# Side-chain edits to a minibinder against a MarR family regulator

The target was a MarR family transcriptional regulator from Mycetocola reblochoni: MAATDGEIARALQRLVVETQRHVAHLAGAHGMHPTDLSAIGAILEGSTDGGPLTPGELSRRLELSAPATSAVINRLVGNSHVERHRNDDDRRSTTLQATETATAVGGALFAPLARGIAGTLDGLDDDERAVILRFLDDSIAAVARIDAELDGGGTG

The starting design was an 86-residue minibinder: SMSSEERIERIKELLEEFEEASEDLEENNLGDDDAFEKYIEVMVELGEELFSFTKDTDDEDDLEVLREVRKEFVELVMEILMGFFL

Folding the sequences together gives this model.
């Protein structure tokens, strides 16, 4: 039987909710805020993508205000999960680096989730994977377009 | 290890073990229980040794080696974690 649009939409919503619940559970188990764990992940990802993140880049990735981002960074520096690096030649270029301890903690916490996702994908061929990825990418773009259309402010 | 040279050799050995554990885990699409347990154990041990030695040394030659190992360590960890954020 073919899946309906409604079934697919509900599944996406459930995935968002379950993923958020999982992150909150992991953070609580380690005495961290959910945002702290997300920040460690983003900082680690930035290290592999092309260089260390600045606080401004972290703010954009997490969609947090500058004060909220500063609070996250201060907590993570205070518990030795993140370090700030400043270059005397470029004082506006403060970058963030996860410590090796935070890297290992993040790895241990997220590896089971990666394992679970790999298990769901294992039986899919390349064409099936391509369809899933295309659907997800197109859905993200559609939401971004809707947000842009609503940016007019107003009476609605 | 007590000496800096012995600690560097230990860390290089742990990195080799981690590279091997990462490869073994990926070959089974993360599904082998023993490979997964080994991956986690080596990751934690390498992370601890890197963190400890980085705090203990001021030697620039040591720090250069640690920076190189740290980069590879982060890359291997993030390769697995990148599967989470899709």
């Amino acid at each position: 039987m073919a899946a309906t649009d409604g079934e697919i939409a509900r599944a996406l919503q459930r995935l968002v909710v379950e993923t958020q619940r999982h992150v909150a559970h992991l953070a609580g188990a380690h005495g961290m805020h959910p945002t702290d764990l997300s920040a460690i992940g983003a900082i680690l990802e930035g290290s592999t993508d092309g260089g260390p993140l600045t606080p401004g880049e972290l703010s954009r990735r997490l969609e947090l205000s500058a004060p909220a981002t500063s609070a996250v960074i201060n907590r993570l520096v205070g518990n030795s999960h993140v370090e700030r690096h400043r270059n005397d030649d470029d004082r506006r270029s403060t970058t963030l680096q996860a410590t090796e301890t935070a890297t290992a903690v993040g790895g241990a916490l997220f590896a089971p989730l990666a394992r679970g996702i790999a298990g769901t994908l294992d039986g899919l061929d390349d064409d099936e994977r391509a369809v899933i990825l295309r659907f997800l990418d197109d859905s993200i773009a559609a939401v971004a377009r809707i947000d842009a259309e609503l940016d007019g402010g107003g009476t609605g | 290890s007590m000496s800096s040279e012995e600690r560097i050799e230990r860390i290089k050995e742990l990195l080799e073990e981690f590279e091997e554990a990462s490869e073994d885990l990926e070959e089974n699409n993360l599904g082998d229980d023993d490979a997964f347990e080994k991956y986690i154990e080596v990751m934690v041990e390498l992370g601890e040794e890197l963190f400890s030695f980085t705090k203990d040394t001021d030697d620039e030659d040591d720090l250069e080696v640690l920076r190189e190992v740290r980069k590879e360590f982060v890359e291997l960890v993030m390769e697995i974690l990148m599967g989470f954020f899709l």

The site centred on the target helix running from Glu100 to Gly119, whose alanines and glycines left a shallow surface between the charged Glu100 and Arg115. Target strand residues Glu83 and Gln97 and a neighbouring helix bearing Leu44 flanked it. The binder engaged this site through its second and third helices and adjoining loops.

All structures and binding effects described here were computed, and none was measured in a laboratory. Each candidate was compared with the reference, the best design up to that point, beginning with the starting design.

## Asp32 to Arg and Arg70 to Gln

Editing Asp32 to Arg and Arg70 to Gln produced a large decrease in predicted binding, and no reliable pose emerged. In the reference, binder Arg70 formed a salt bridge with target Glu100 and hydrogen bonds to Gln97 and the Ala98 backbone, while loop residue Asp32 grazed target Arg115. Neutralizing the former or placing a positive charge beside Arg115 could each have been responsible.

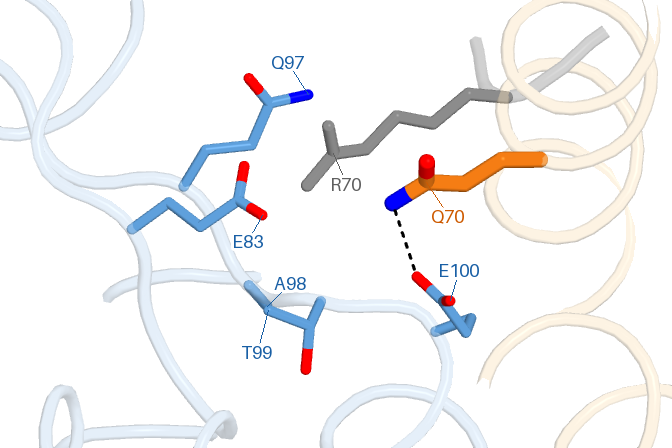
Arg70 to Gln near target Gln97, Ala98 and Glu100, with the old side chain gray, the new one orange and target residues blue. These views use one predicted model apiece and draw its polar contacts as dashes; the discussion ignores those that don't recur across predictions.

## Arg70 to Tyr

After Arg70 to Tyr alone, the binder was predicted to hold the target far more loosely than the reference did. Again the complex could not be placed with confidence. Tyrosine cannot replace a salt bridge, which suggested that this design depended on its charge pairing with target Glu100.

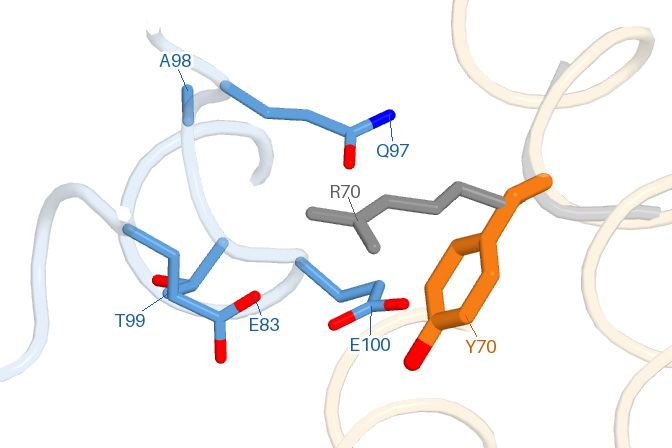
Arg70 to Tyr, laid onto the earlier pose, near target Gln97, Ala98 and Glu100.

## Met82 to Phe

With Met82 to Phe, the modelled association was disfavored relative to the reference. Neither side chain at this binder loop position touched the target consistently. Binder Leu81 lost its packing against target Phe110 while binder Ile40 gained contact with Ala108, an exchange that did not clearly explain the decline.

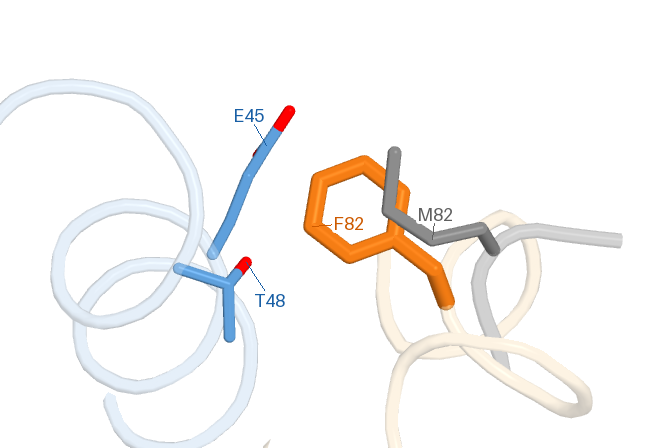
Met82 to Phe, with target Glu45 and Thr48.

## Gly31 to Gln

Gly31 to Gln made the design a better predicted binder than the reference. This loop position kept its backbone hydrogen bond to target Arg115 and added one to that residue's backbone. Glutamine's amide offers hydrogen bonding that glycine lacks, and the firmer attachment plausibly outweighed the loss of binder Arg70's bond to target Ala98. This candidate became the reference.

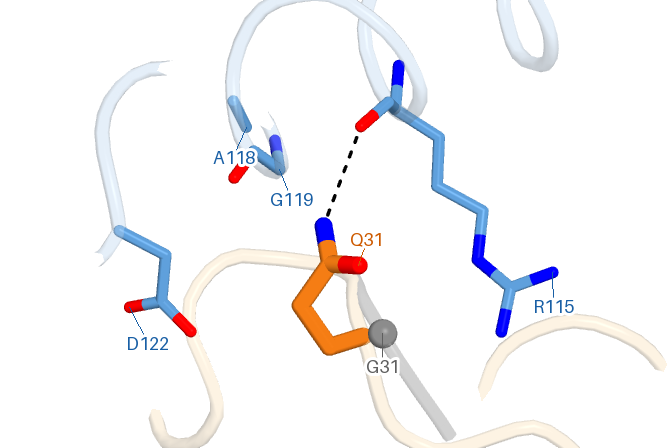
Gly31 to Gln beside target Arg115, Ala118, Gly119 and Asp122.

## Asp32 to His and Tyr39 to Phe

Asp32 to His with Tyr39 to Phe was computed to be unfavorable for binding. Binder residue 32 still only brushed target Arg115, and residue 39, in the second helix, had no stable contact in either form. Binder Leu81 lost contact with target Phe110. Removing a negative charge near Arg115 may have mattered, but the edits were not separated.

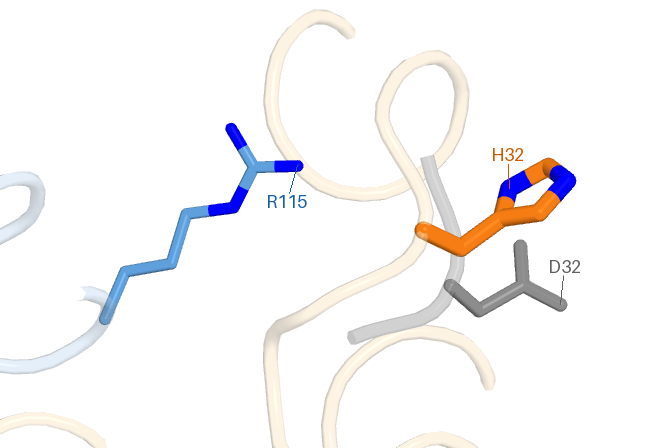
Asp32 to His beside target Arg115.

## Met43 to Gln and Glu75 to Asp

Met43 to Gln with Glu75 to Asp severely impaired predicted binding. Binder Met43, in the second helix, had lain across target Ala104, Gly107 and Ala108. Glutamine still rested on Ala104 and Gly107 and hydrogen-bonded to the Ala108 backbone, but burying an amide on this nonpolar patch was probably costly. The shorter Asp75 also lost a marginal contact with target Thr48, so the blame could not be assigned to one edit.

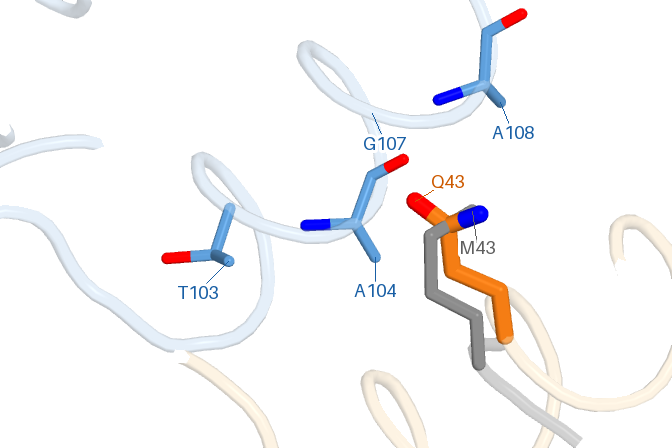
Met43 to Gln over target Thr103, Ala104, Gly107 and Ala108.

## Phe84 to His

Phe84 to His caused a large decrease in computed binding. The phenylalanine, in the binder's terminal loop, had covered target Leu113, Ala114 and Ile117, whereas histidine merely skimmed Ala118. Binder Leu81 and Phe85 also lost contact with target Gly107 and Gly41, respectively. A smaller, polar ring appeared unable to hold the loop against this hydrophobic patch.

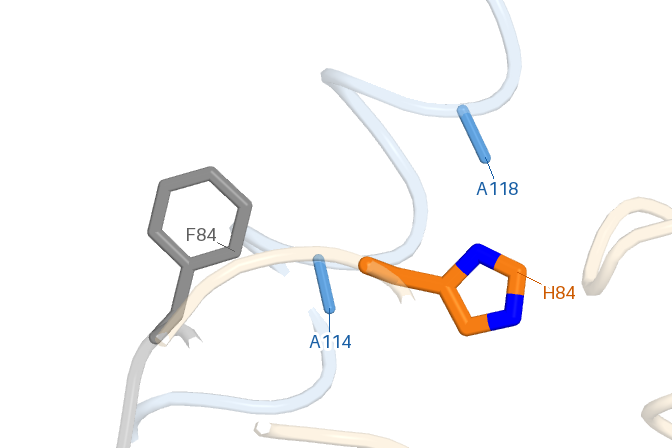
Phe84 to His near target Ala114 and Ala118, with the old binder laid onto the new pose.

## Thr54 to Arg and Met82 to Phe

After Thr54 to Arg and Met82 to Phe, the binder was expected to hold the target more tightly than the reference did. Binder Thr54, in the second helix, had scarcely reached target Glu100, but the long, positive arginine formed salt bridges with both Glu83 and Glu100. Binder Phe51 gained packing against target Ser80 and Glu100, while Phe82 gave up the methionine's contact with target Ala114.

The salt bridges were the likelier source of the gain, since Met82 to Phe had been unfavorable in the starting design, but Arg54 was never tested alone. Both edits were carried into the new reference.

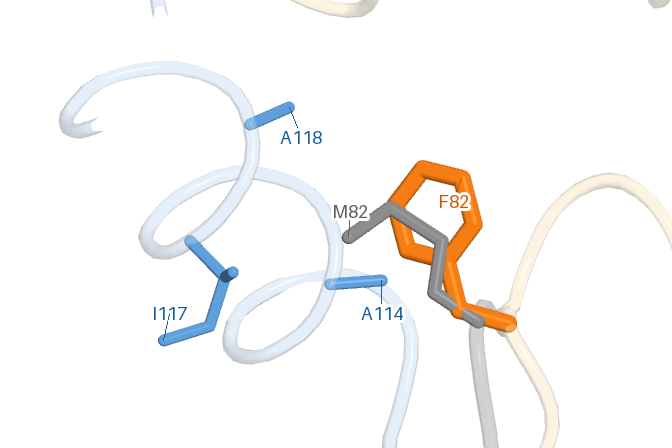
Met82 to Phe, with target Ala114, Ile117 and Ala118.

## Phe51 to Tyr

For the binder carrying Phe51 to Tyr, predicted association was on par with the reference. This second-helix ring still lay against target Thr99 and Glu100, and a hydrogen bond replaced its packing against Ser80. The hydroxyl seemed to trade one interaction for another of similar value, and the edit was not kept.

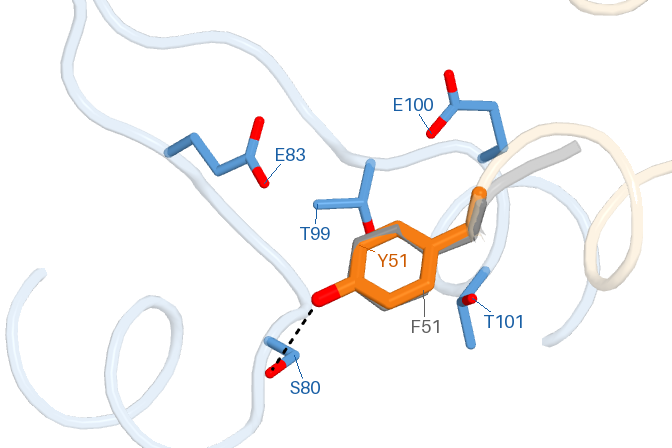
Phe51 to Tyr beside target Ser80, Thr99 and Glu100.

## Phe51 to Tyr and Arg70 to Tyr

Phe51 to Tyr with Arg70 to Tyr gave a predicted binder equivalent to the reference, which stayed in place. Binder Tyr51 behaved as before. Tyr70 lost the salt bridge but packed against target Thr99 and Glu100 and hydrogen-bonded to Thr103 and the backbones of Ala98 and Thr99.

The same edit at position 70 had been very damaging in the starting design. Binder Arg54 now offered Glu100 another positive partner, which may have made Arg70 replaceable, although other residues also differed between the backgrounds.

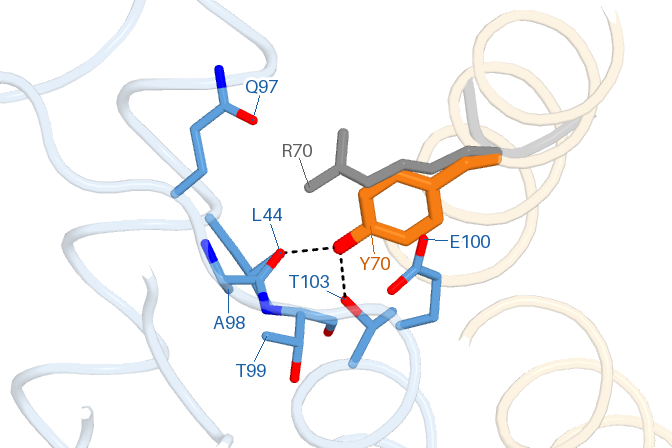
Arg70 to Tyr among target Ala98, Thr99, Glu100 and Thr103.

## Phe84 to Met

Phe84 to Met had essentially no effect on modelled binding and was not adopted. Methionine retained contact with target Ala114 and Ile117 but not Leu113, while binder Leu81 regained Phe110. Set beside the histidine result, this suggested that the position needed hydrophobic bulk more than an aromatic ring.

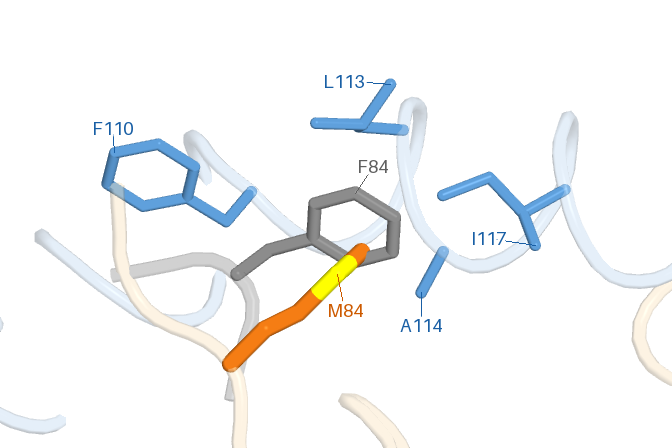
Phe84 to Met near target Phe110, Leu113, Ala114 and Ile117.

## Val69 to Ile

Val69 to Ile brought no net effect on predicted binding. Neither residue at this third-helix position made lasting contact with the target, so the added carbon had little to contribute. Binder Arg54 gained packing against target Glu100, but the reference was unchanged.

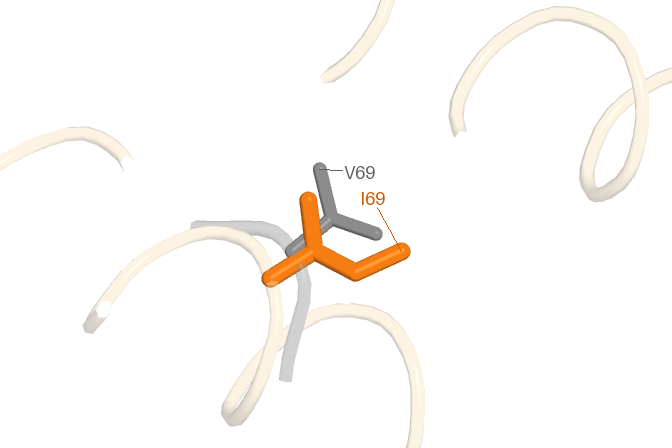
Val69 to Ile, with no target residue close enough to be drawn.

## Gly47 to Asn

Gly47 to Asn led to a large decrease in predicted binding. The glycine, in the binder's second helix, had sat in light contact with target Glu100, Thr101 and Ala104. In a shifted pose, asparagine met target Leu44 and hydrogen-bonded to Thr103 and the Ala98 backbone. Binder Phe36, Ile40 and Met43 lost their respective contacts with target Pro112, Ala108 and Ala104. The original arrangement apparently had no room for this side chain, and the new contacts did not compensate.

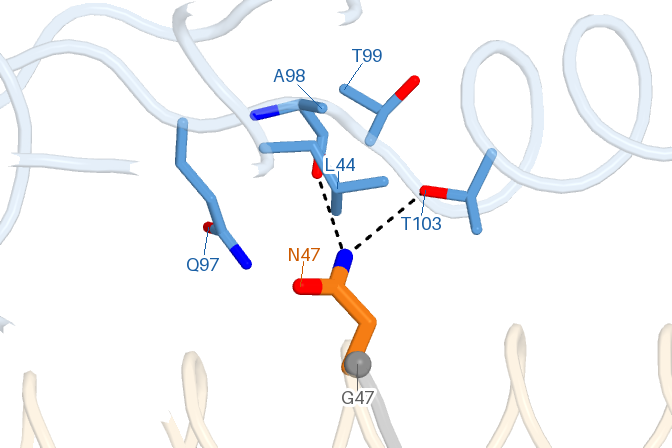
Gly47 to Asn near target Leu44, Ala98 and Thr103, with the old binder laid onto the new pose.

## Leu50 to Met

After Leu50 to Met, the binder was computed to hold the target about as tightly as the reference did. Both nonpolar side chains rested against target Glu100 from the second helix, and contacts elsewhere were modestly rearranged. The two appeared interchangeable, and leucine was retained.

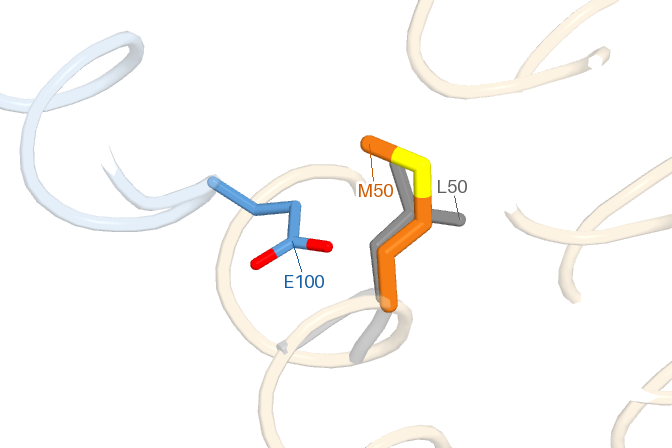
Leu50 to Met against target Glu100.

## Phe73 to Thr and Phe85 to Asn

With Phe73 to Thr and Phe85 to Asn, modelled association was strongly disfavored. Binder Phe73, in the third helix, had covered target Glu100, Thr103 and Ala104, whereas threonine only grazed Thr103. In the terminal loop, Phe85 had contacted target Gly41, Leu44, Gly106 and Phe110, whereas asparagine found no stable partner. Binder Phe84 also came away from its patch. Lost nonpolar surface was the probable cause, though each edit's share remained unknown.

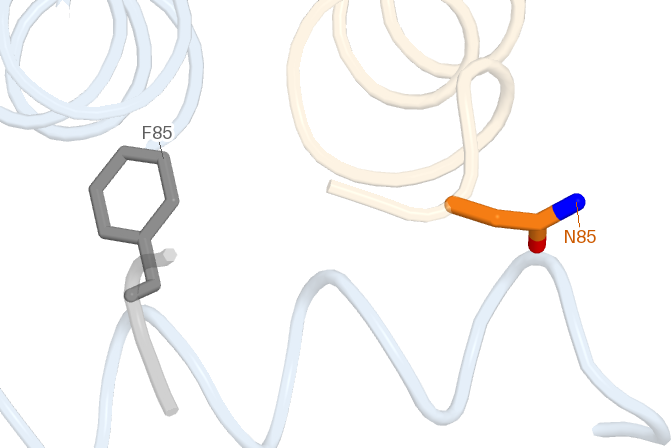
Phe85 to Asn, with the old binder laid onto the new pose and no target residue close enough to be drawn.

## Gln31 to Leu and Gly47 to Glu

Gln31 to Leu with Gly47 to Glu made the design a far poorer predicted binder, with no dependable pose. Leucine lacks the amide that could bond to target Arg115, and glutamate would bring bulk and a like charge close to target Glu100. Crowding at binder position 47 would agree with the asparagine result, but either edit could have contributed.

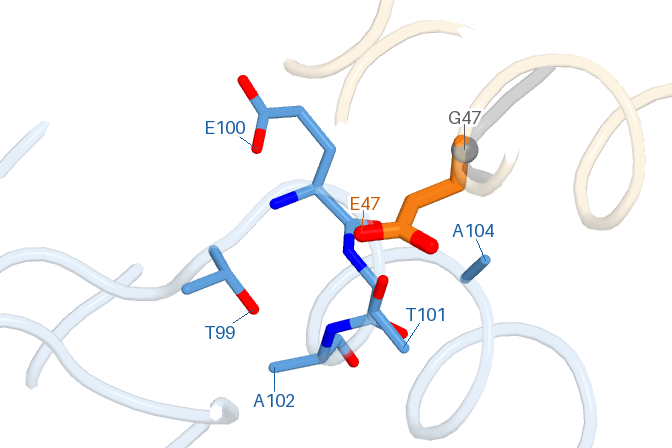
Gly47 to Glu, laid onto the earlier pose, near target Glu100, Thr101 and Ala104.

## Asp32 to Val and Phe51 to Leu

Asp32 to Val with Phe51 to Leu was predicted to be unfavorable. Binder Val32 remained at the fringe of target Arg115 but carried no complementary charge. The smaller Leu51 kept target Thr99 and Glu100 and lost Ser80. Either loss might have accounted for the result.

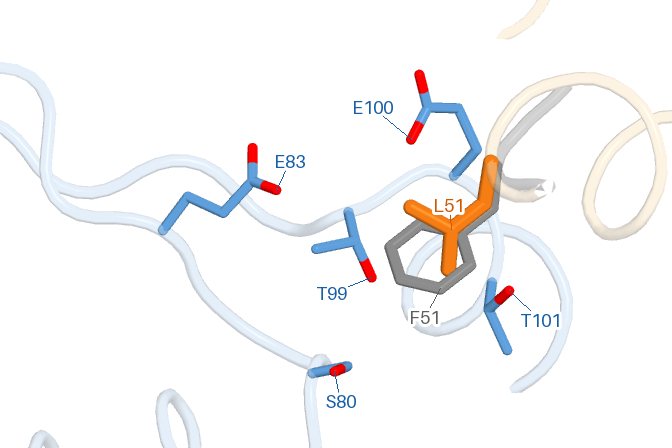
Asp32 to Val's companion edit, Phe51 to Leu, near target Ser80, Thr99 and Glu100.

## The resulting design

The best design carried Gly31 to Gln, Thr54 to Arg and Met82 to Phe. It was predicted to bind far better than the starting design, with a confidently modelled interface.

Its sequence was: SMSSEERIERIKELLEEFEEASEDLEENNLQDDDAFEKYIEVMVELGEELFSFRKDTDDEDDLEVLREVRKEFVELVMEILFGFFL

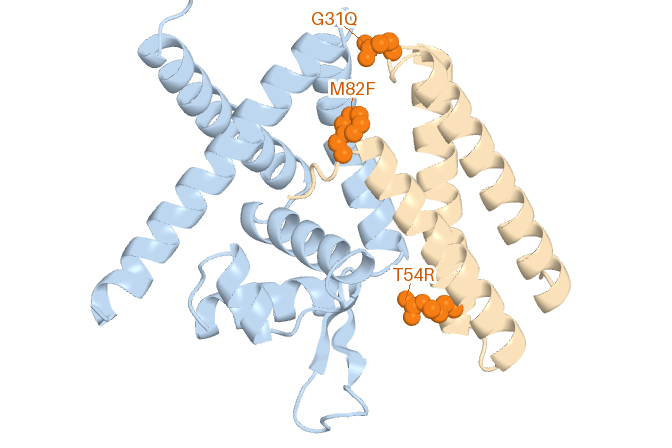
The final complex, with the target pale blue, the binder pale orange and side chains differing from the start as orange spheres.

## What the target asked of a binder

The predictions favored a nonpolar centre with polar attachments at either end. At target Glu83 and Glu100, they favored positive binder residues, supplied by Arg54, Lys55 and Arg70, with Tyr70 tolerated only in a background containing Arg54 and Tyr51. At target Arg115, they favored hydrogen bonding from binder Gln31, alongside the salt bridge from Asp33 and packing by Leu30 and Phe36.

Between these ends, the preferred designs covered the target helix with hydrophobic side chains at binder positions 43, 73, 84 and 85 and kept glycine at 47. Phe or Met served at 84, Leu or Met at 50, and Phe or Tyr at 51.

The predictions argued against adding bulk at position 47 or making position 84 polar. On the weaker evidence of paired edits, they also discouraged polar residues at 43, 73 and 85 and the removal of Asp32. New hydrogen bonds did not rescue candidates that disturbed the nonpolar fit.